User: A tyrosine on a loop, near helices rich in glutamate, marks this site on a YbjN domain-containing protein from Aliiroseovarius. How does the 93-residue starting minibinder meet it?

Target: MCAIALAAFTAGGALAQNITAADPQSLMNFFADEGAPAKLDVDNVGDPLIEMKHYGTEFAVYFYGCDDGKSCDAIQFFSGYSTDGKTPIATINVWNRENRYGRAYLTDEGNARVEYDVYTGADGITREDFAEVFEMWLSVMGQFEKHIDW

Starting binder: MTDAEVAQVLSLLFHIVFFGGKASSEELEALINAFASAYQDLESGEDSSDEDISEEERQHRMKFLRNRAKRMLRSGKLPPEVQERLREVFGIQ

Structure prediction before any mutation:
């Protein structure tokens, strides 16, 4: 007599999850739904790490604000480029001056990196808003690659 | 188109549509045509750009591009004729 009620509970719960650094699987589900398969791993200090490949371009998502590898409150999109000293620091300065998203720098070895930090908190960001975040990151990578002639 | 070229087309389009980028009508049309062509090449499944990708990878890429098209259409910022072309190519209502 109650089978209809049970089906309703099951159908409703899985589709509404906000995206939060506190639950790395929420990001994994989001990326899968976008058609951008990813791998969940652990970084060298025990925090979650997501690795993705998108049309041959690889990037990572690092997790921050963690307590013993859990309950993280922020993520960072990260892409590194082995520019091997060929990108002038002035080029990096121009990027940071002219772009509101994606801070860039050169490593001590002269390799360019671009990072985009996003605070989610424990309550998270709606999937619709996180899609905008993801689209911004895709734009940042492409614009930065063009900027450094990669 | 190479994978890097597709990524760059998407990046430029998103910059223009969502993030304040500027483009002439001719430039926007060229980017939209390249975007549509990338999807059509995947959809055909023939001897086009990437002979070695798996069917699973092909489906992931098609899903990815179609979701990008949906986002651009939902923005309301594209000219009507461009919107009509995206709906037709990507099979979007």
């Amino acid at each position: 007599m109650c089978a209809i009620a049970l089906a309703a509970f099951t159908a409703g719960g899985a589709l509404a999850q906000n995206i939060t650094a506190a639950d790395p699987q929420s990001l994994m589900n989001f990326f899968a739904d976008e058609g951008a398969p990813a791998k969940l791993d652990v970084d060298n200090v025990g925090d979650p790490l997501i690795e993705m490949k998108h049309y041959g371009t690889e990037f990572a998502v690092y997790f921050y604000g963690c307590d013993d590898g859990k309950s993280c409150d922020a993520i960072q999109f990260f892409s590194g480029y082995s520019t091997d000293g060929k990108t002038p620091i002035a080029t990096i300065n121009v990027w940071n001056r002219e772009n509101r998203y994606g801070r860039a720098y050169l490593t001590d070895e002269g390799n360019a990196r671009v990072e985009y930090d996003v605070y989610t908190g424990a309550d998270g960001i709606t999937r619709e808003d996180f899609a905008e975040v993801f689209e911004m990151w895709l734009s940042v990578m492409g614009q930065f690659e063009k900027h450094i002639d990669w | 188109m190479t994978d890097a070229e597709v990524a760059q087309v998407l990046s430029l389009l998103f910059h223009i549509v969502f993030f304040g980028g500027k483009a002439s009508s001719e430039e926007l049309e060229a980017l939209i045509n390249a975007f549509a062509s990338a999807y059509q090449d995947l959809e055909s499944g023939e001897d086009s750009s990437d002979e070695d990708i798996s069917e699973e990878e092909r489906q992931h890429r098609m899903k990815f591009l179609r979701n990008r098209a949906k986002r651009m259409l939902r923005s309301g910022k594209l000219p009507p004729e461009v919107q009509e072309r995206l709906r037709e190519v990507f099979g979007i209502q």

Advisor: The binder's first and third helices both touch that tyrosine, target Tyr55. The first also lies along the target helix running through Glu135 and Gln143, while the third reaches the stretch from Ala32 to Pro37. All structures and effects here come from comparing computed models, not from measurement.

User: In the first trial, does Phe19 to Met make the binder less effective?

Advisor: No, it is predicted to be about equally effective. Phe19, in a binder loop, rests against target Glu135, Met136 and Ser139, whereas methionine only grazes Tyr101 and Ser139. The ring's packing seems dispensable, but the starting sequence remains the working design.

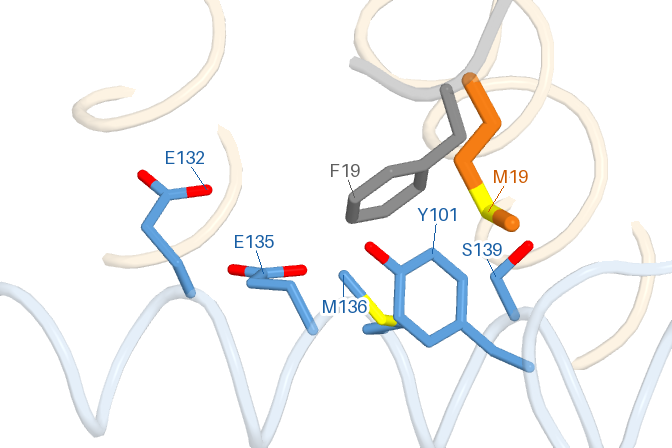
Phe19 to Met, with the old side chain gray, the new one orange, and target residues including Glu135, Met136 and Ser139 blue. Throughout, dashed lines are the polar contacts of just the one model drawn; only those that persist from model to model count as bonds in the text.

User: Would Leu65 to Val, Arg68 to Leu and Arg71 to Glu together compromise the hold?

Advisor: Yes, severely, by prediction. In the third helix, Leu65 touches target Tyr55, Arg68 forms salt bridges with Glu34 and Glu135, and Arg71 with Glu132 and Glu135. The variant cannot be placed reliably. Removing positive charges and adding a negative one beside these glutamates is a plausible cause, though no mutation is isolated.

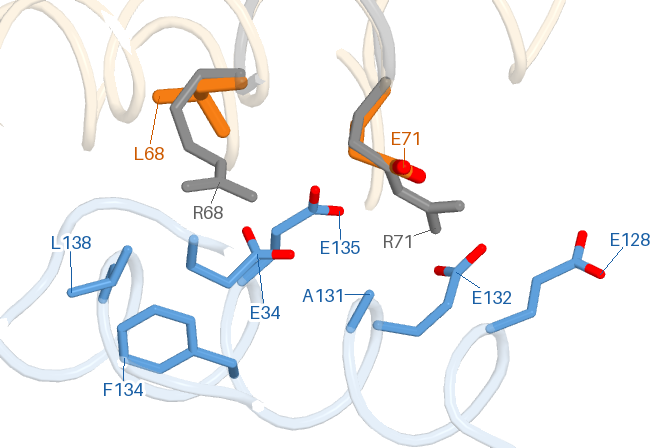
Arg71 to Glu and Arg68 to Leu, laid onto the earlier pose near target Glu34, Glu132 and Glu135.

User: Is Arg71 to Met a gain, a loss or neutral?

Advisor: A predicted loss. Methionine keeps the packing against target Ala131 and Glu135 but cannot form arginine's salt bridges, which suggests that charge matters here beyond filling the space.

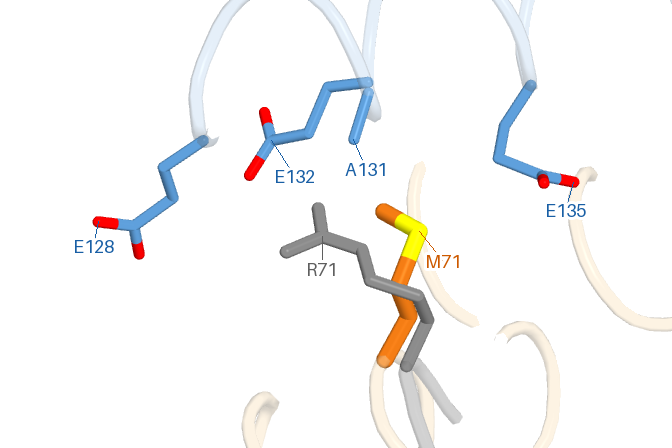
Arg71 to Met beside target Ala131, Glu132 and Glu135.

User: What's the verdict on Arg74 to Lys?

Advisor: Indifferent, with no real change in predicted binding. Arg74, in the third helix, has no lasting target contact, while lysine pairs with target Glu128. That salt bridge brings no evident benefit, and the mutation is not kept.

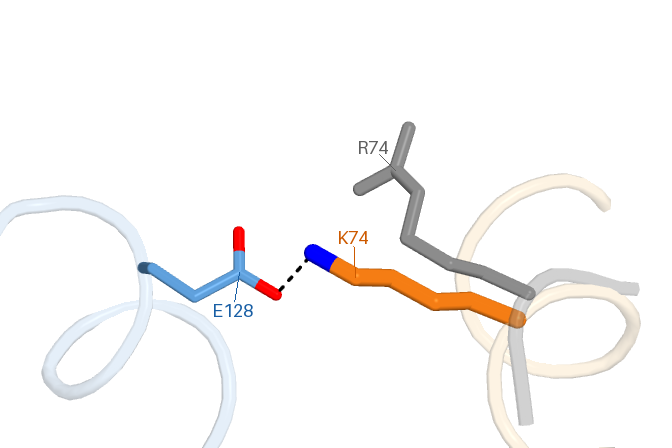
Arg74 to Lys beside target Glu128.

User: How does the Phe64 to Lys variant bind compared with the working design?

Advisor: Far more weakly, in the prediction. Phe64 reaches from the third helix in among target Gly35, Ala36, His54, Phe134 and Leu138. With lysine, no dependable binding arrangement emerges. This largely nonpolar pocket probably suits a ring much better than a charge that must shed water to enter.

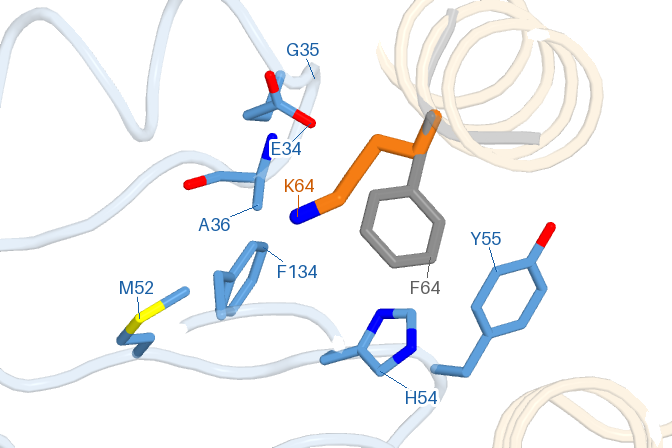
Phe64 to Lys, laid onto the earlier pose near target Gly35, Ala36, His54 and Phe134.

User: If Ser11 to Glu were the only difference, would binding stay the same?

Advisor: No, it is expected to decrease. Ser11, in the first helix, sits against target Gly142 and hydrogen-bonds to Gln143 and the backbone of Ser139. Glutamate touches Gly142 and Gln143 without those bonds. Binder Phe64 also loses target Phe134, and binder Arg68 its bridge to Glu34. So close an approach seems to favor a small hydrogen-bond donor.

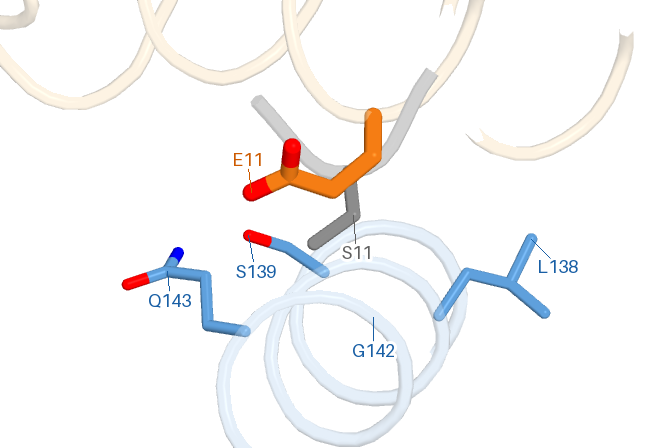
Ser11 to Glu beside target Ser139, Gly142 and Gln143.

User: Do Ala4 to Ser, Phe64 to Ser and Asn67 to Arg make the binder less effective?

Advisor: Yes, far less, by prediction. Ala4 only brushes target Tyr55, but Phe64 fills its pocket and Asn67 hydrogen-bonds to the target backbone at Asp33 and Glu34. The variant's placement is too uncertain to assign contacts. Losing the ring would fit the Phe64 to Lys result, though the other mutations may contribute.

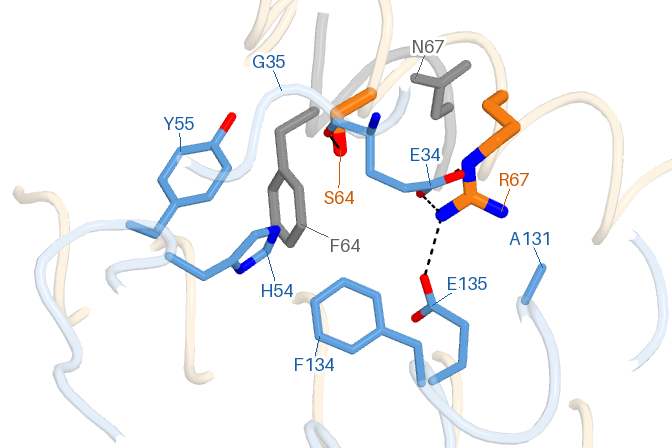
Phe64 to Ser and Asn67 to Arg near target Glu34, His54 and Phe134.

User: Would Asp3 to Glu, Phe19 to Val and Lys63 to His loosen the hold?

Advisor: Yes, the modelled hold weakens. Binder Glu3 keeps target Tyr55 and adds a hydrogen bond to the backbone of Gly56. Val19 retains only Met136 of phenylalanine's partners, and His63 bonds to the target backbone at Asp33 instead of Ala32. The trial does not separate their effects.

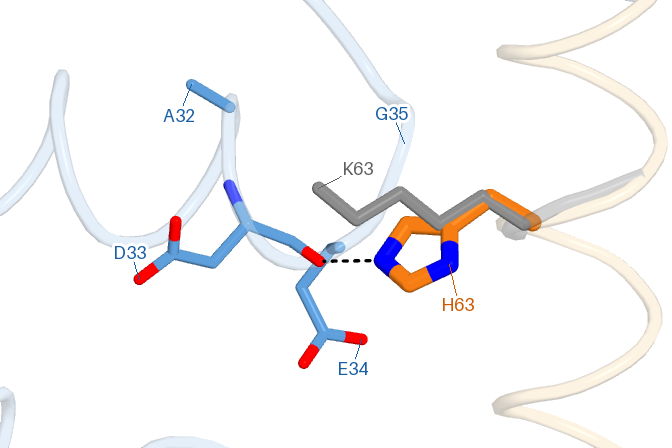
Lys63 to His beside target Ala32, Asp33 and Gly35.

User: Gain, loss or neutral for Arg61 to Phe?

Advisor: A large predicted loss. Both residues lie against target Tyr55 from the third helix, and Phe61 adds a hydrogen bond through its backbone. However, binder Val6 loses Tyr55, and binder Ser11 leaves Gly142 and shifts its bond from the backbone of Ser139 to Leu138. The ring may nudge the first helix out of position, outweighing a local gain.

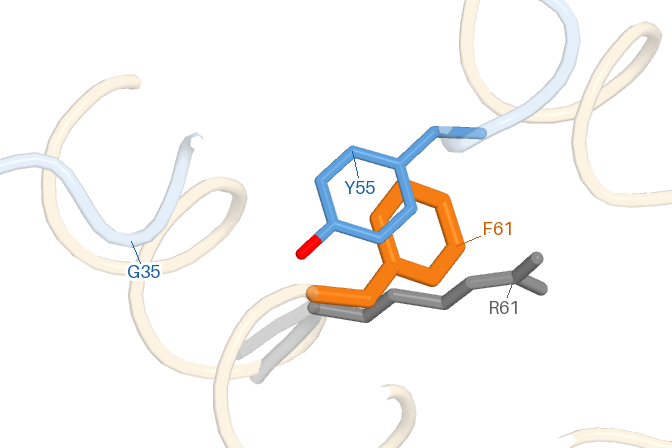
Arg61 to Phe beside target Gly35 and Tyr55.

User: What's the verdict on Phe18 to Asn, His60 to Ile and Phe64 to Lys?

Advisor: Very unfavorable, with much weaker predicted binding. In the working design, Phe18 skims target Glu135, His60 rests on Pro37 and Phe64 occupies the pocket. The variant finds no convincing fit. Phe64 to Lys has that effect alone, so this says little about its companions.

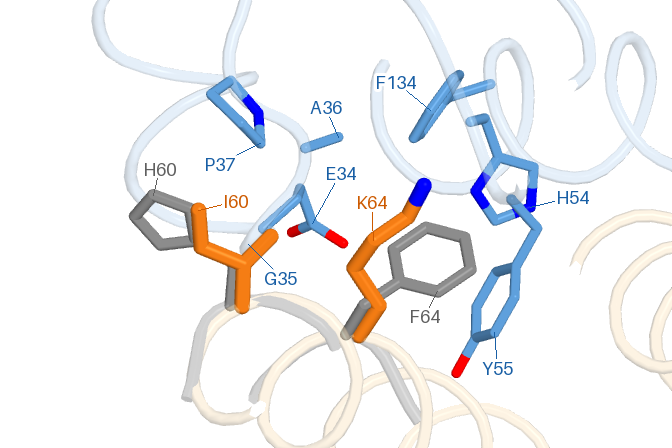
Phe64 to Lys and His60 to Ile, laid onto the earlier pose near target Pro37, His54 and Phe134.

User: How does Ala7 to Phe compare with the working design?

Advisor: It is predicted to bind more tightly. Ala7, in the first helix, makes no consistent contact, whereas phenylalanine reaches target Tyr55, Thr57, Leu138 and Met141. Binder Phe18 also settles against Glu135. The ring probably covers a mostly nonpolar patch that alanine is too short to reach. This becomes the working design.

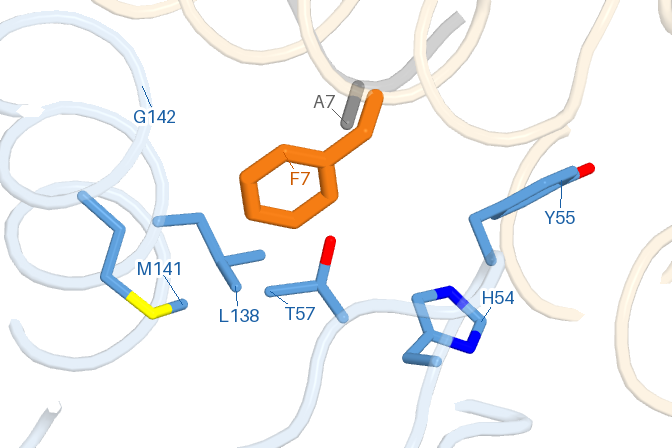
Ala7 to Phe among target Tyr55, Thr57, Leu138 and Met141.

User: If Leu12 to Phe, Arg61 to Glu and Arg68 to Ala were the only differences, would binding stay the same?

Advisor: No, computed binding decreases. Phe12 leans on target Gln143 and Lys146, and Glu61 stays against Tyr55, adding a backbone hydrogen bond. Ala68 gives up arginine's salt bridges to target Glu34 and Glu135. That is a plausible cost, but position 61 is also sensitive, so the cause remains open.

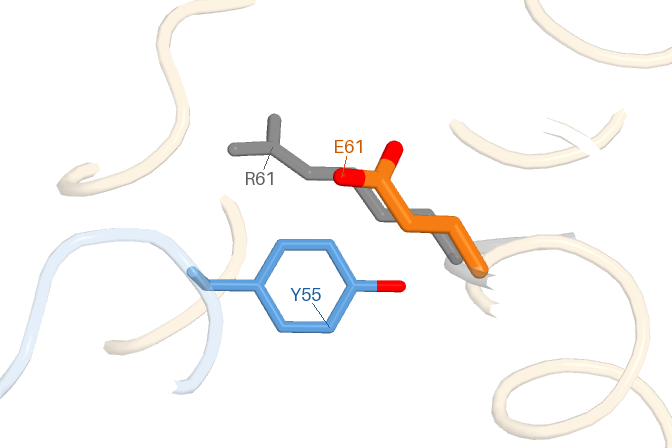
Arg61 to Glu beside target Tyr55.

User: Does Leu12 to Asp make the binder less effective?

Advisor: No, more effective, by prediction. Leu12, in the first helix, hardly reaches target Gln143. Aspartate hydrogen-bonds to it and forms a salt bridge with Lys146, while binder Ser11 gains a bond to the Gln143 backbone. A short acidic side chain appears to complement this polar, positively charged spot. Asp12 joins Phe7 in the working design.

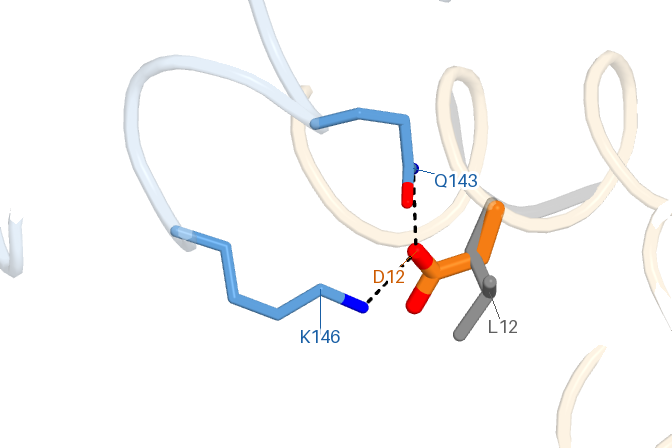
Leu12 to Asp beside target Gln143 and Lys146.

User: Would Arg71 to Tyr compromise the hold?

Advisor: Yes, a weaker hold is expected. In the working design, Arg71 now bridges to target Glu128 and Glu135. Tyrosine keeps the packing on Ala131 and Glu135 and hydrogen-bonds to Glu34, but the bridges go, as does one that binder Arg74 now makes with Glu128. As with methionine, neutral contacts seem a poor substitute for charge.

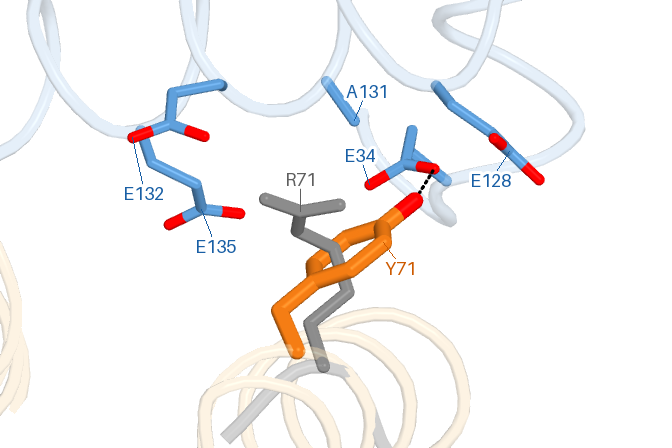
Arg71 to Tyr among target Glu34, Glu128, Ala131 and Glu135.

User: Are Val6 to Leu, Gln8 to Glu and Lys63 to Gln together a gain, a loss or neutral?

Advisor: A large computed loss. Leu6 still touches target Tyr55, but binder Phe7 and Leu10 no longer do. Glu8 trades glutamine's bond to the target's Gly142 backbone for contact with Lys146. Gln63, like histidine earlier, bonds to the backbone of Asp33 instead of Ala32. Any of these shifts could contribute.

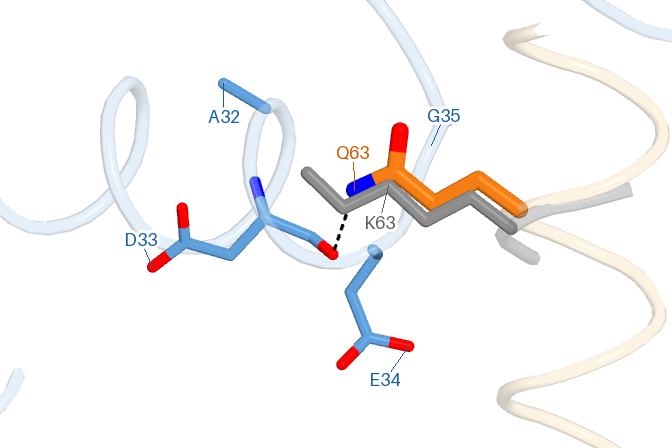
Lys63 to Gln beside target Ala32, Asp33, Glu34 and Gly35.

User: What's the verdict on His15 to Asn?

Advisor: Indifferent, with predicted binding about the same. Either side chain rests against target Gln143 from the first helix, so the ring appears unnecessary. The working design keeps His15.

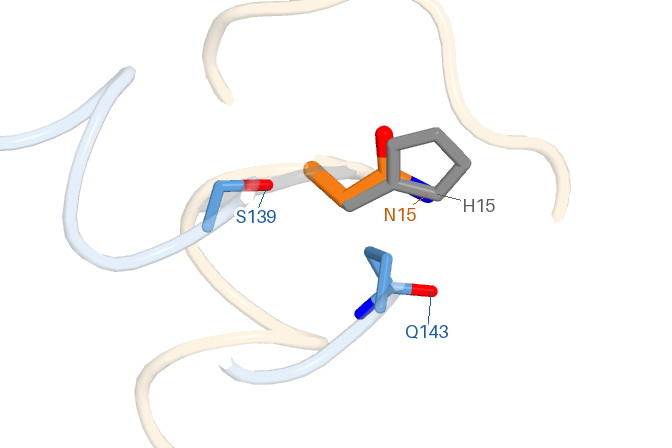
His15 to Asn beside target Ser139 and Gln143.

User: How does a variant with Phe18 to Asn, His60 to Asp and Arg74 to Lys bind?

Advisor: More tightly than the working design, as modelled. Asn18 replaces packing against target Glu135 with a hydrogen bond, which plausibly suits a carboxylate better. Asp60 touches target Gly35 as well as Pro37, Lys74 keeps the bridge to Glu128, and binder Arg71 gains one to Glu132. No single mutation can take the credit, and all three are carried forward.

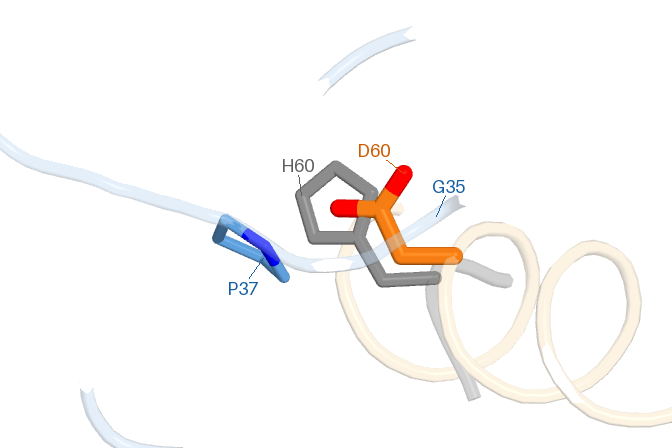
His60 to Asp beside target Gly35 and Pro37.

User: Which design is best overall?

Advisor: That last one, carrying Phe7, Asp12, Asn18, Asp60 and Lys74. It is predicted to bind far better than the start, with a confidently modelled interface.

Final binder: MTDAEVFQVLSDLFHIVNFGGKASSEELEALINAFASAYQDLESGEDSSDEDISEEERQDRMKFLRNRAKRMLKSGKLPPEVQERLREVFGIQ

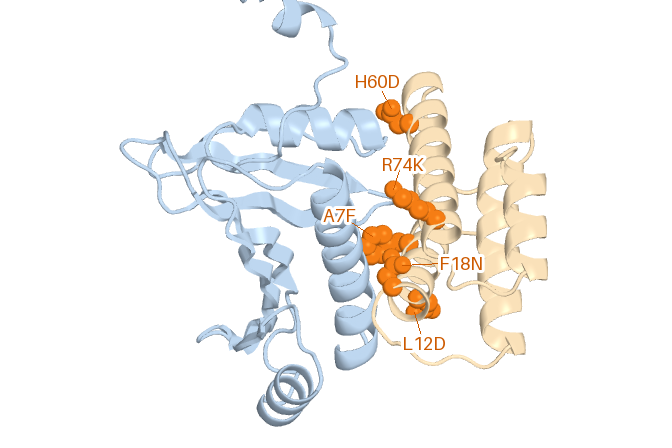
The final complex, with the target pale blue, the binder pale orange and side chains that differ from the start as orange spheres.

User: What does this target want from a binder?

Advisor: The predictions favor aromatic rings at binder positions 7 and 64, covering the nonpolar surfaces around target Tyr55, Phe134 and Leu138. They favor matched charges too: arginine at 71, and probably 68, facing the glutamates around target Glu135, and aspartate at 12 facing Lys146. Serine suits the close approach at 11, and Asn18, Asp60 and Lys74 are favored as a set. Positions 15, 19 and 74 tolerate the mild single mutations tried.

They argue against lysine or probably serine at 64, neutral or acidic residues at 71, glutamate at 11 and phenylalanine at 61. Replacing Lys63 is suspect, though it is only tried in combinations. An added contact seems not to pay when it costs the first helix its packing on target Tyr55.